Interviewer: The target is a DUF2188 domain-containing protein from Acidobacteriota: MDDQPTTLWKLRRDGEFISCRVRLVAYGIEVDLTHNGSVILTRAFETGEEAHAWARTKRAAREAQGWEPAPLDPSERPVNVV

The starting antibody Fv is: VH: EVQLEQSGAELMKPGASVKISCKATGYRLKVHAMEWIKQRPGHSLEWIGEIFQLIDVKYYNEKVKGKVTFTADASSNTAYMQLSSLTSEDSAVYYCARLDGDEFYWGQGTTLTVSS VL: DIELTQSPATLSVTPGDSVSLSCRASQSVISYLHWYQQKSHESPRLLIKYATTLESGIPSRFSGSGSGTDFTLSINSVETEDFGVYFCQQSYSPPTTFGGGTKLDIK

Computed backbone of the complex, before any changes:
């Protein structure tokens, strides 16, 4: 399955960025955490509900440490088709 | 240009069912969550729920549990919301919207009137 | 559910006045707070996202401030086209919720 990833959230703190994206892969669903554009953690899930809940948990943990929402770069948006 | 185009106004009897469509152009509906929102006169806007087709997720507001069903068709790039067992409380304008991330889009709204 | 309380319910102003509209959340939403304008028979129009970020294409006379529980939409030098209802939305925690709105009347 070659679907485009979707960025679920992006956070910033003190000039640093963390983002979370979800991807559909052949064996399930993968969620990546990135730090300043580099993947630092990937975790696989069998269901979208589990992936979504985990992603929200990671967002909340960062927000508790003072991270705040940040705008997406154009490259973080899915490519539109014509 | 991104557009969300909804089906036209509906006049329905109590107890019937209705299906409202939301066709996306300018992006792949599958890779963004689609929100559904109800607006009744004199009431706050109310989130009905979302469908996120990429990961097969559907969330429903507990207040509409059992009344609403979301579906989507990737080949036509169209999302659907079905309302069942209609009552006068379902009379409202219904919106589909893409509200995830930092690009927000709203459909034009579909007016549903339920009267005897 | 996170309640959003807007005040005032109605505000009447003269073109050129500057105004501030309040949105108060029942618990912290950090900066997951968005402001919309809605005119009669139209879809909501996004003005401010994430408390302070002006949406592209929105006049710079609009601005947002606040974080946590108390948020303000400011309109500097109101124009006649600014009439309508203004409401806030939180996207911090499901279900997403909306304020009851402030109706801005321009004399």
């Amino acid at each position: 399955m070659d679907d485009q990833p979707t960025t679920l959230w992006k956070l910033r703190r003190d000039g640093e960025f963390i983002s979370c994206r979800v991807r559909l892969v052949a064996y399930g669903i993968e969620v990546d955490l990135t730090h300043n554009g580099s993947v630092i953690l990937t975790r696989a899930f069998e269901t979208g509900e589990e992936a979504h809940a985990w992603a929200r948990t990671k967002r909340a943990a960062r927000e508790a440490q003072g991270w705040e929402p940040a705008p997406l770069d154009p490259s973080e948006r899915p490519v539109n088709v014509v | 240009e991104v557009q969300l185009e909804q089906s036209g106004a509906e006049l329905m009897k109590p107890g019937a069912s209705v299906k409202i469509s939301c066709k996306a152009t300018g992006y792949r509906l599958k890779v963004h969550a689609m929100e559904w929102i109800k607006q009744r006169p004199g009431h706050s806007l109310e989130w009905i729920g979302e469908i996120f087709q990429l990961i097969d997720v559907k969330y429903y507001n507990e207040k509409v549990k059992g009344k609403v069903t979301f579906t989507a068709d990737a080949s036509s790039n169209t999302a659907y919301m079905q309302l069942s067992s209609l009552t006068s409380e379902d009379s409202a304008v219904y919106y589909c919207a893409r509200l995830d991330g930092d690009e927000f889009y709203w459909g034009q709204g579909t007016t549903l009137t339920v009267s005897s | 559910d996170i309640e959003l309380t807007q005040s005032p319910a109605t505000l009447s102003v003269t073109p050129g006045d500057s105004v501030s509209l309040s949105c108060r959340a029942s618990q912290s939403v950090i900066s997951y707070l968005h402001w919309y304008q809605q005119k009669s028979h139209e879809s909501p129009r996004l003005l401010i996202k994430y408390a302070t970020t002006l949406e592209s294409g929105i006049p710079s006379r609009f601005s947002g401030s606040g974080s946590g529980t108390d948020f303000t939409l400011s309109i500097n030098s109101v124009e006649t086209e600014d009439f309508g209802v203004y409401f806030c939305q939180q996207s911090y925690s499901p279900p997403t919720t909306f304020g009851g709105g402030t109706k801005l009347d321009i004399k």

Designer: Every structure and outcome here is a computed prediction, not a laboratory measurement.

Interviewer: Numbering each chain sequentially, take heavy-chain G26Q + light-chain Y92L. Gly26 makes a backbone hydrogen bond to target Asn80, and Tyr92 makes them to target Arg56 and Arg59. Does the pair affect binding?

Designer: Yes, it is predicted to weaken it greatly, leaving no reliable pose. Backbone bonds depend on loop shape, which either replacement might disturb.

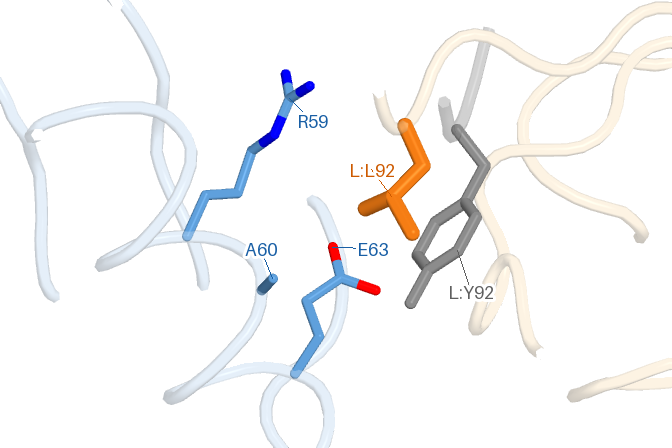
Light-chain Y92L near target Arg59, Ala60 and Glu63, with the old side chain gray, the new orange and the target blue. Only one of the repeated predictions is pictured each time, with dashes for its possible hydrogen bonds; some don't hold up in repeat predictions, and the text doesn't count them.

Interviewer: Assume heavy-chain F52N + light-chain Y32K. Phe52 rests against target Thr6 and Val22. Tyr32 touches target Arg59, Glu63 and Pro69 and hydrogen-bonds to Glu63. Is binding predicted to drop?

Designer: Yes, steeply, with no convincing placement. Losing two aromatic rings probably removes too much packing, though their shares can't be separated.

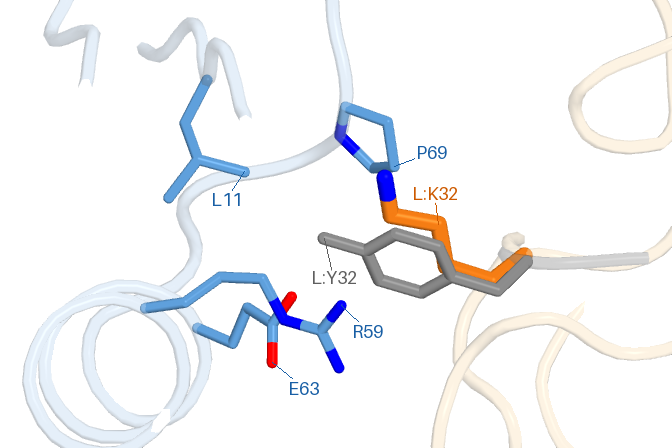
Light-chain Y32K laid onto the earlier pose, near target Arg59, Glu63 and Pro69.

Interviewer: In CDR-H1, heavy-chain Val31 touches target Pro78 and makes a backbone hydrogen bond to target Thr6. What is expected of V31N?

Designer: Binding likely improves, and this variant becomes the running best. Asn31 keeps the Thr6 bond and adds one to the backbone of target Gln4. An amide seems to suit that exposed backbone, which valine's side chain cannot hydrogen-bond to.

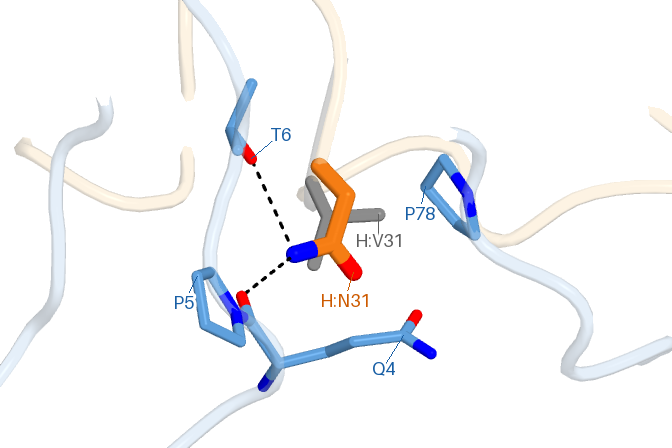
Heavy-chain V31N near target Gln4, Thr6 and Pro78.

Interviewer: In CDR-H2, heavy-chain Ile55 sits against target Ile29 and Gly48. Does I55L do anything?

Designer: Yes, predicted binding weakens. Leu55 also reaches target Val22 and His52, but heavy-chain Asn31 loses its Gln4 bond and heavy-chain Phe52 leaves Val22. The different branching may nudge its neighbours out of place.

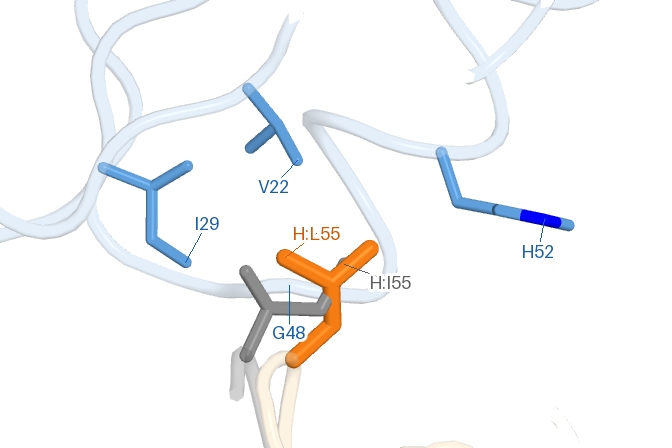
Heavy-chain I55L among target Val22, Ile29, Gly48 and His52.

Interviewer: Heavy-chain Tyr59 lies against target His52 and hydrogen-bonds to it. With Y59F, is binding predicted to fall?

Designer: No, it is predicted to stay level, so the running best keeps tyrosine. Phe59 still touches His52, suggesting that the hydrogen bond adds little.

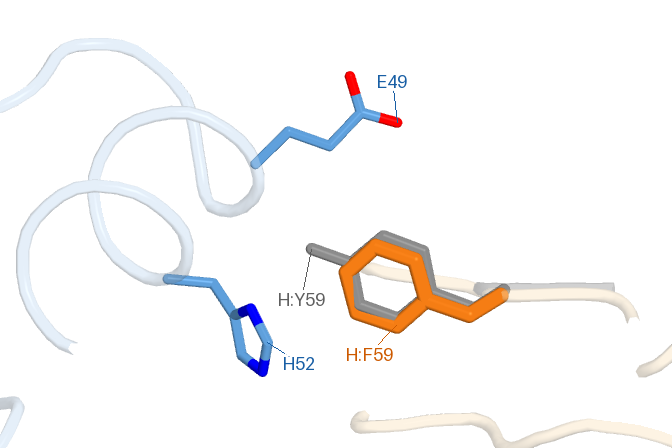
Heavy-chain Y59F beside target Glu49 and His52.

Interviewer: Heavy-chain Phe52 now covers target Thr6, Leu8 and Val22, while heavy-chain Val57 meets target Gly48 and Glu49. How should F52L + V57S compare with the running best?

Designer: Binding is likely much impaired, and no dependable pose emerges. Both side chains shrink, plausibly loosening CDR-H2, but either could be responsible.

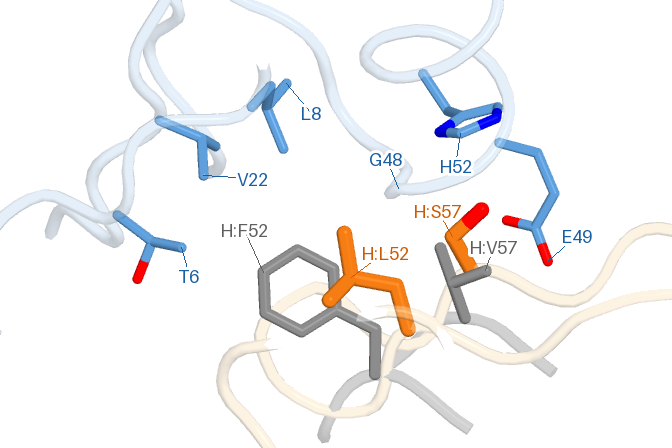
Heavy-chain F52L + V57S near target Thr6, Leu8, Val22, Gly48 and Glu49.

Interviewer: Does heavy-chain V57K, at that same contact with target Gly48 and Glu49, change binding?

Designer: Yes, the prediction is far weaker, with the placement uncertain. Lysine might seem a partner for Glu49, but this spot at the start of a target helix probably needs compact, nonpolar packing.

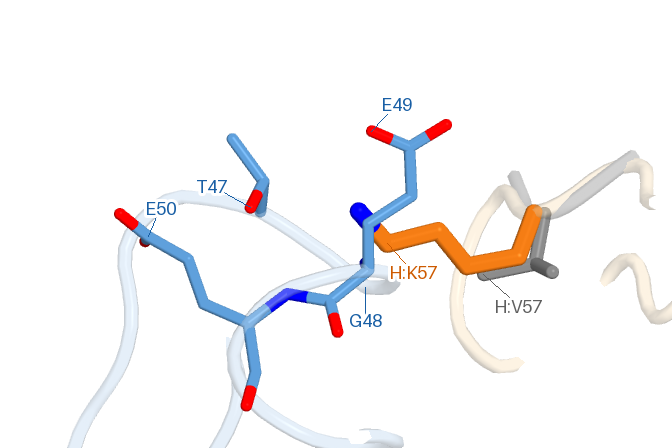
Heavy-chain V57K laid onto the earlier pose, near target Gly48, Glu49 and Glu50.

Interviewer: Suppose heavy-chain V57A goes there instead. Is a drop predicted?

Designer: Yes, a large one. Ala57 touches only target Gly48. Heavy-chain Tyr59 picks up target Glu49 and heavy-chain Ile55 picks up target His52, apparently without compensating. Valine's bulk seems to matter.

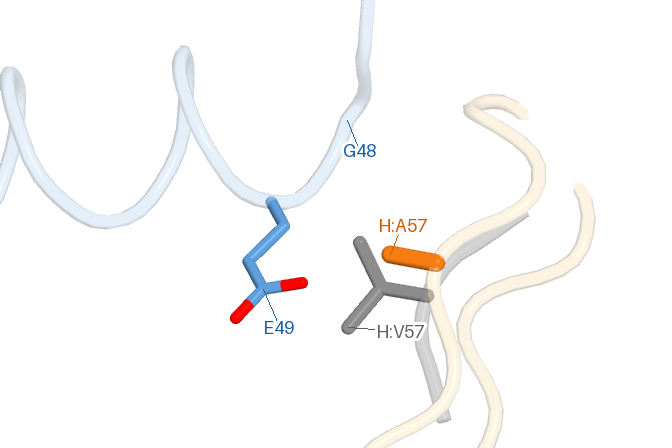
Heavy-chain V57A beside target Gly48 and Glu49.

Interviewer: What is the expected outcome of heavy-chain I55G, at the contact with target Ile29 and Gly48?

Designer: Likely far weaker binding, without a trustworthy pose. Glycine presumably leaves that hydrophobic patch unfilled and makes the loop floppier.

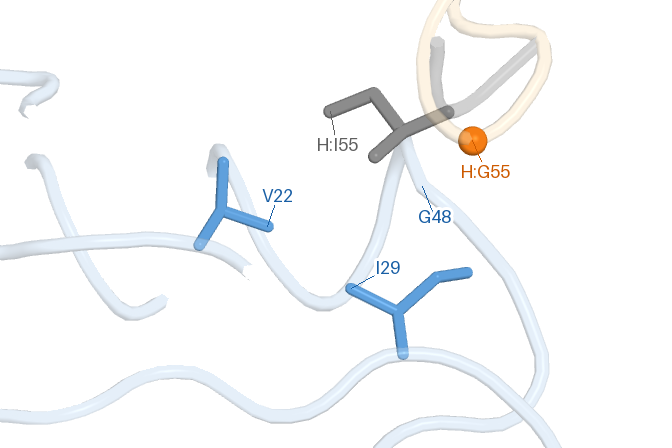
Heavy-chain I55G near target Val22, Ile29 and Gly48.

Interviewer: In CDR-L1, light-chain Tyr32 touches target Arg59, Glu63 and Pro69, hydrogen-bonding to Glu63. Does Y32F matter?

Designer: Yes, predicted binding falls sharply and the pose becomes unreliable. Only the hydroxyl is removed, so its bond to the Glu63 carboxylate looks important, unlike that of heavy-chain Tyr59.

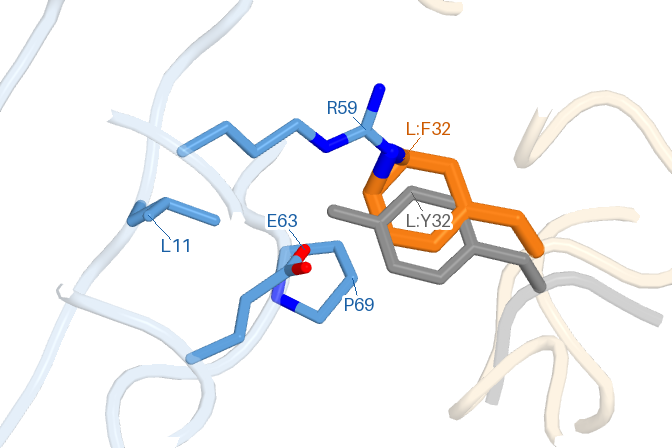
Light-chain Y32F near target Arg59, Glu63 and Pro69.

Interviewer: Heavy-chain Arg28 forms a salt bridge with target Asp3 and touches target Val82. Would R28H lower predicted binding?

Designer: Yes. His28 rests on target Val81 and Val82, and light-chain Ser31 gains contact with target Pro69, but the salt bridge is gone. Shorter and mostly uncharged, histidine probably suits the target's acidic N-terminus less well.

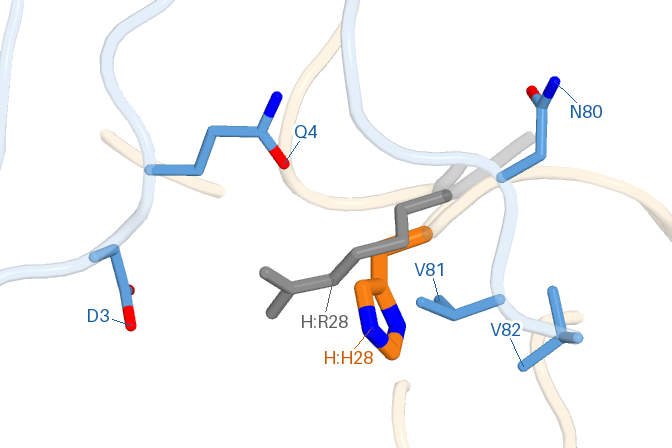
Heavy-chain R28H near target Asp3, Val81 and Val82.

Interviewer: In CDR-H3, heavy-chain Asp102 touches target Pro71 and pairs with target Arg77. In CDR-L3, light-chain Pro94 touches target Arg56. What is the forecast for heavy-chain D102V + light-chain P94D?

Designer: Much poorer binding, with no credible pose. Valine cannot keep the salt bridge, and aspartate changes both charge and backbone freedom at position 94. Either might explain it.

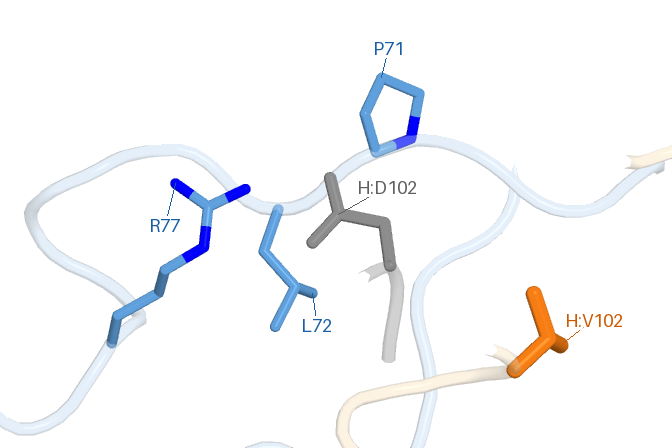
Heavy-chain D102V laid onto the earlier pose, near target Pro71, Leu72 and Arg77.

Interviewer: Heavy-chain Ala33 has no consistent target contact, and light-chain Pro94 lies against target Arg56. Does heavy-chain A33F + light-chain P94Y affect binding?

Designer: Yes, it is predicted to strengthen it, and both join Asn31 in the running best. Both rings meet target His52, and Tyr94 keeps Arg56. Heavy-chain Arg28 gains a salt bridge to target Asp2, while heavy-chain Lys30 loses one to target Asp3. The rings plausibly fill space along the helix, though neither earns the credit alone.

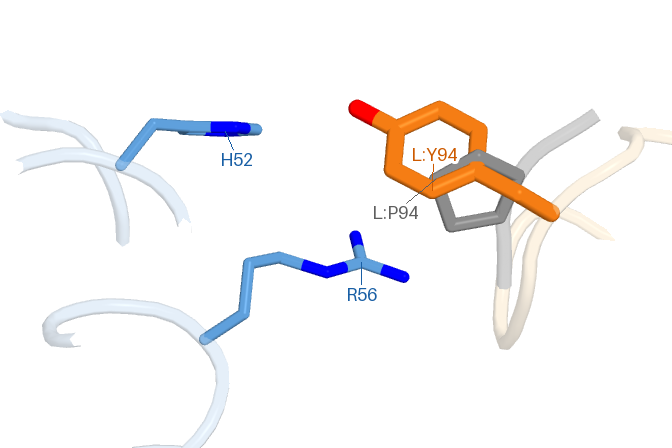
Light-chain P94Y beside target His52 and Arg56.

Interviewer: Assume heavy-chain Y27T + light-chain Y32K. Tyr27 touches target Asn80, and Tyr32 still meets target Arg59, Glu63 and Pro69. Is binding expected to drop?

Designer: Yes, greatly. Thr27 hydrogen-bonds to the backbone of target Pro78. Lys32 forms a salt bridge with Glu63 but sits near the like-charged Arg59 and loses Pro69. Heavy-chain Asp100 gains a salt bridge to Arg59, yet backbone bonds from heavy-chain Asn31 to target Thr6 and light-chain Tyr92 to target Arg56 vanish. Repulsion and lost ring packing may contribute, but neither replacement is isolated.

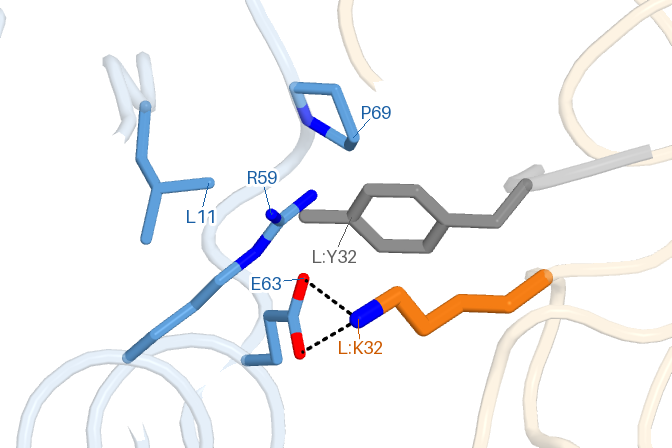
Light-chain Y32K near target Arg59, Glu63 and Pro69.

Interviewer: Light-chain Tyr94 lies across target His52 and Arg56. How should Y94D fare against the running best?

Designer: Binding is likely much impaired. Asp94 forms a salt bridge with Arg56 but leaves His52. Heavy-chain Asn31 loses a hydrogen bond to target Thr6, and light-chain Ile30 loses target Glu68. A charge pair seems a poor substitute for broad packing here.

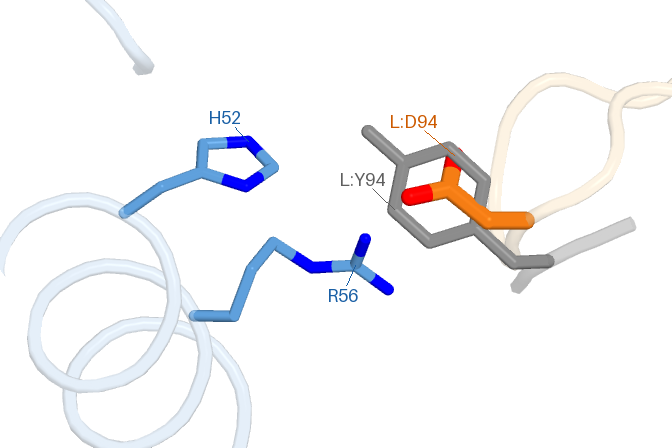
Light-chain Y94D beside target His52 and Arg56.

Interviewer: Heavy-chain Ile55 now contacts target Val22, Ile29 and Gly48. Does I55P change binding?

Designer: Yes, it is predicted to be far weaker, with no settled pose. Proline has less reach and constrains the backbone. Together with leucine and glycine, it suggests that isoleucine's particular shape fits this patch.

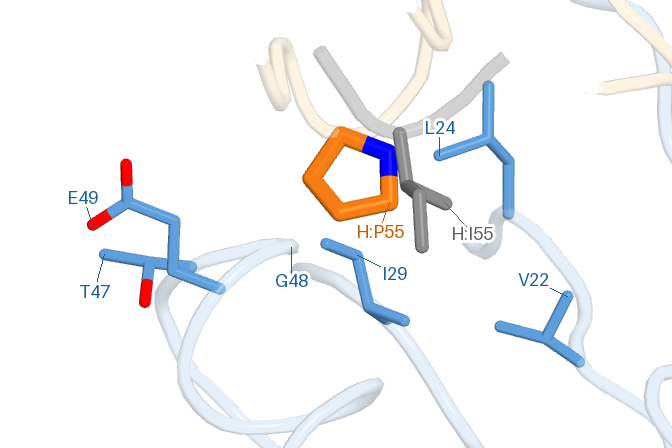
Heavy-chain I55P laid onto the earlier pose, near target Val22, Ile29 and Gly48.

Interviewer: Which design comes out best overall?

Designer: The one carrying heavy-chain V31N + A33F and light-chain P94Y. Its interface is confidently modelled, and its predicted binding is far better than at the start. Its sequence is: VH: EVQLEQSGAELMKPGASVKISCKATGYRLKNHFMEWIKQRPGHSLEWIGEIFQLIDVKYYNEKVKGKVTFTADASSNTAYMQLSSLTSEDSAVYYCARLDGDEFYWGQGTTLTVSS VL: DIELTQSPATLSVTPGDSVSLSCRASQSVISYLHWYQQKSHESPRLLIKYATTLESGIPSRFSGSGSGTDFTLSINSVETEDFGVYFCQQSYSYPTTFGGGTKLDIK

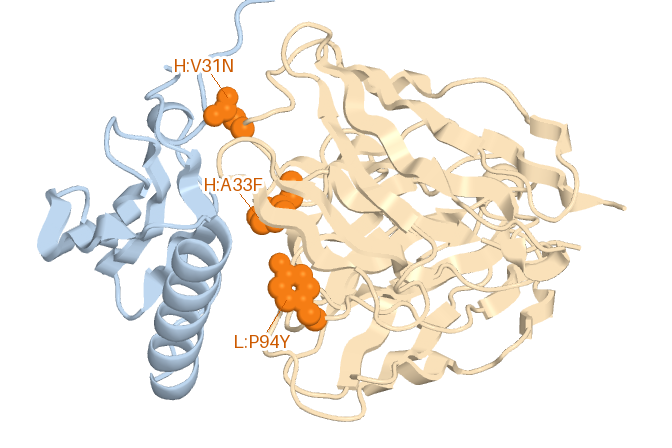
The final complex, with the target pale blue, the binder pale orange and side chains that differ from the start as orange spheres.

Interviewer: What does this target want from a binder?

Designer: The predictions favor closely fitted nonpolar side chains in CDR-H2: heavy-chain Ile55 on target Val22, Ile29 and Gly48, and heavy-chain Val57 on target Gly48 and Glu49. They favor rings around target His52 and Arg56, supplied by heavy-chain Phe33, light-chain Tyr94 and either tyrosine or phenylalanine at heavy-chain 59.

The favored polar groups are light-chain Tyr32's hydroxyl at target Glu63, heavy-chain Asn31's amide near target Thr6, and heavy-chain Arg28's charge at the target's acidic N-terminus. Heavy-chain Phe52 on the target's strands and heavy-chain Asp102 at target Arg77 also look worth keeping, though they change only in paired variants.

The predictions argue against shrinking or reshaping heavy-chain 55 and 57, and against trading good packing for a charge just because an opposite charge lies nearby.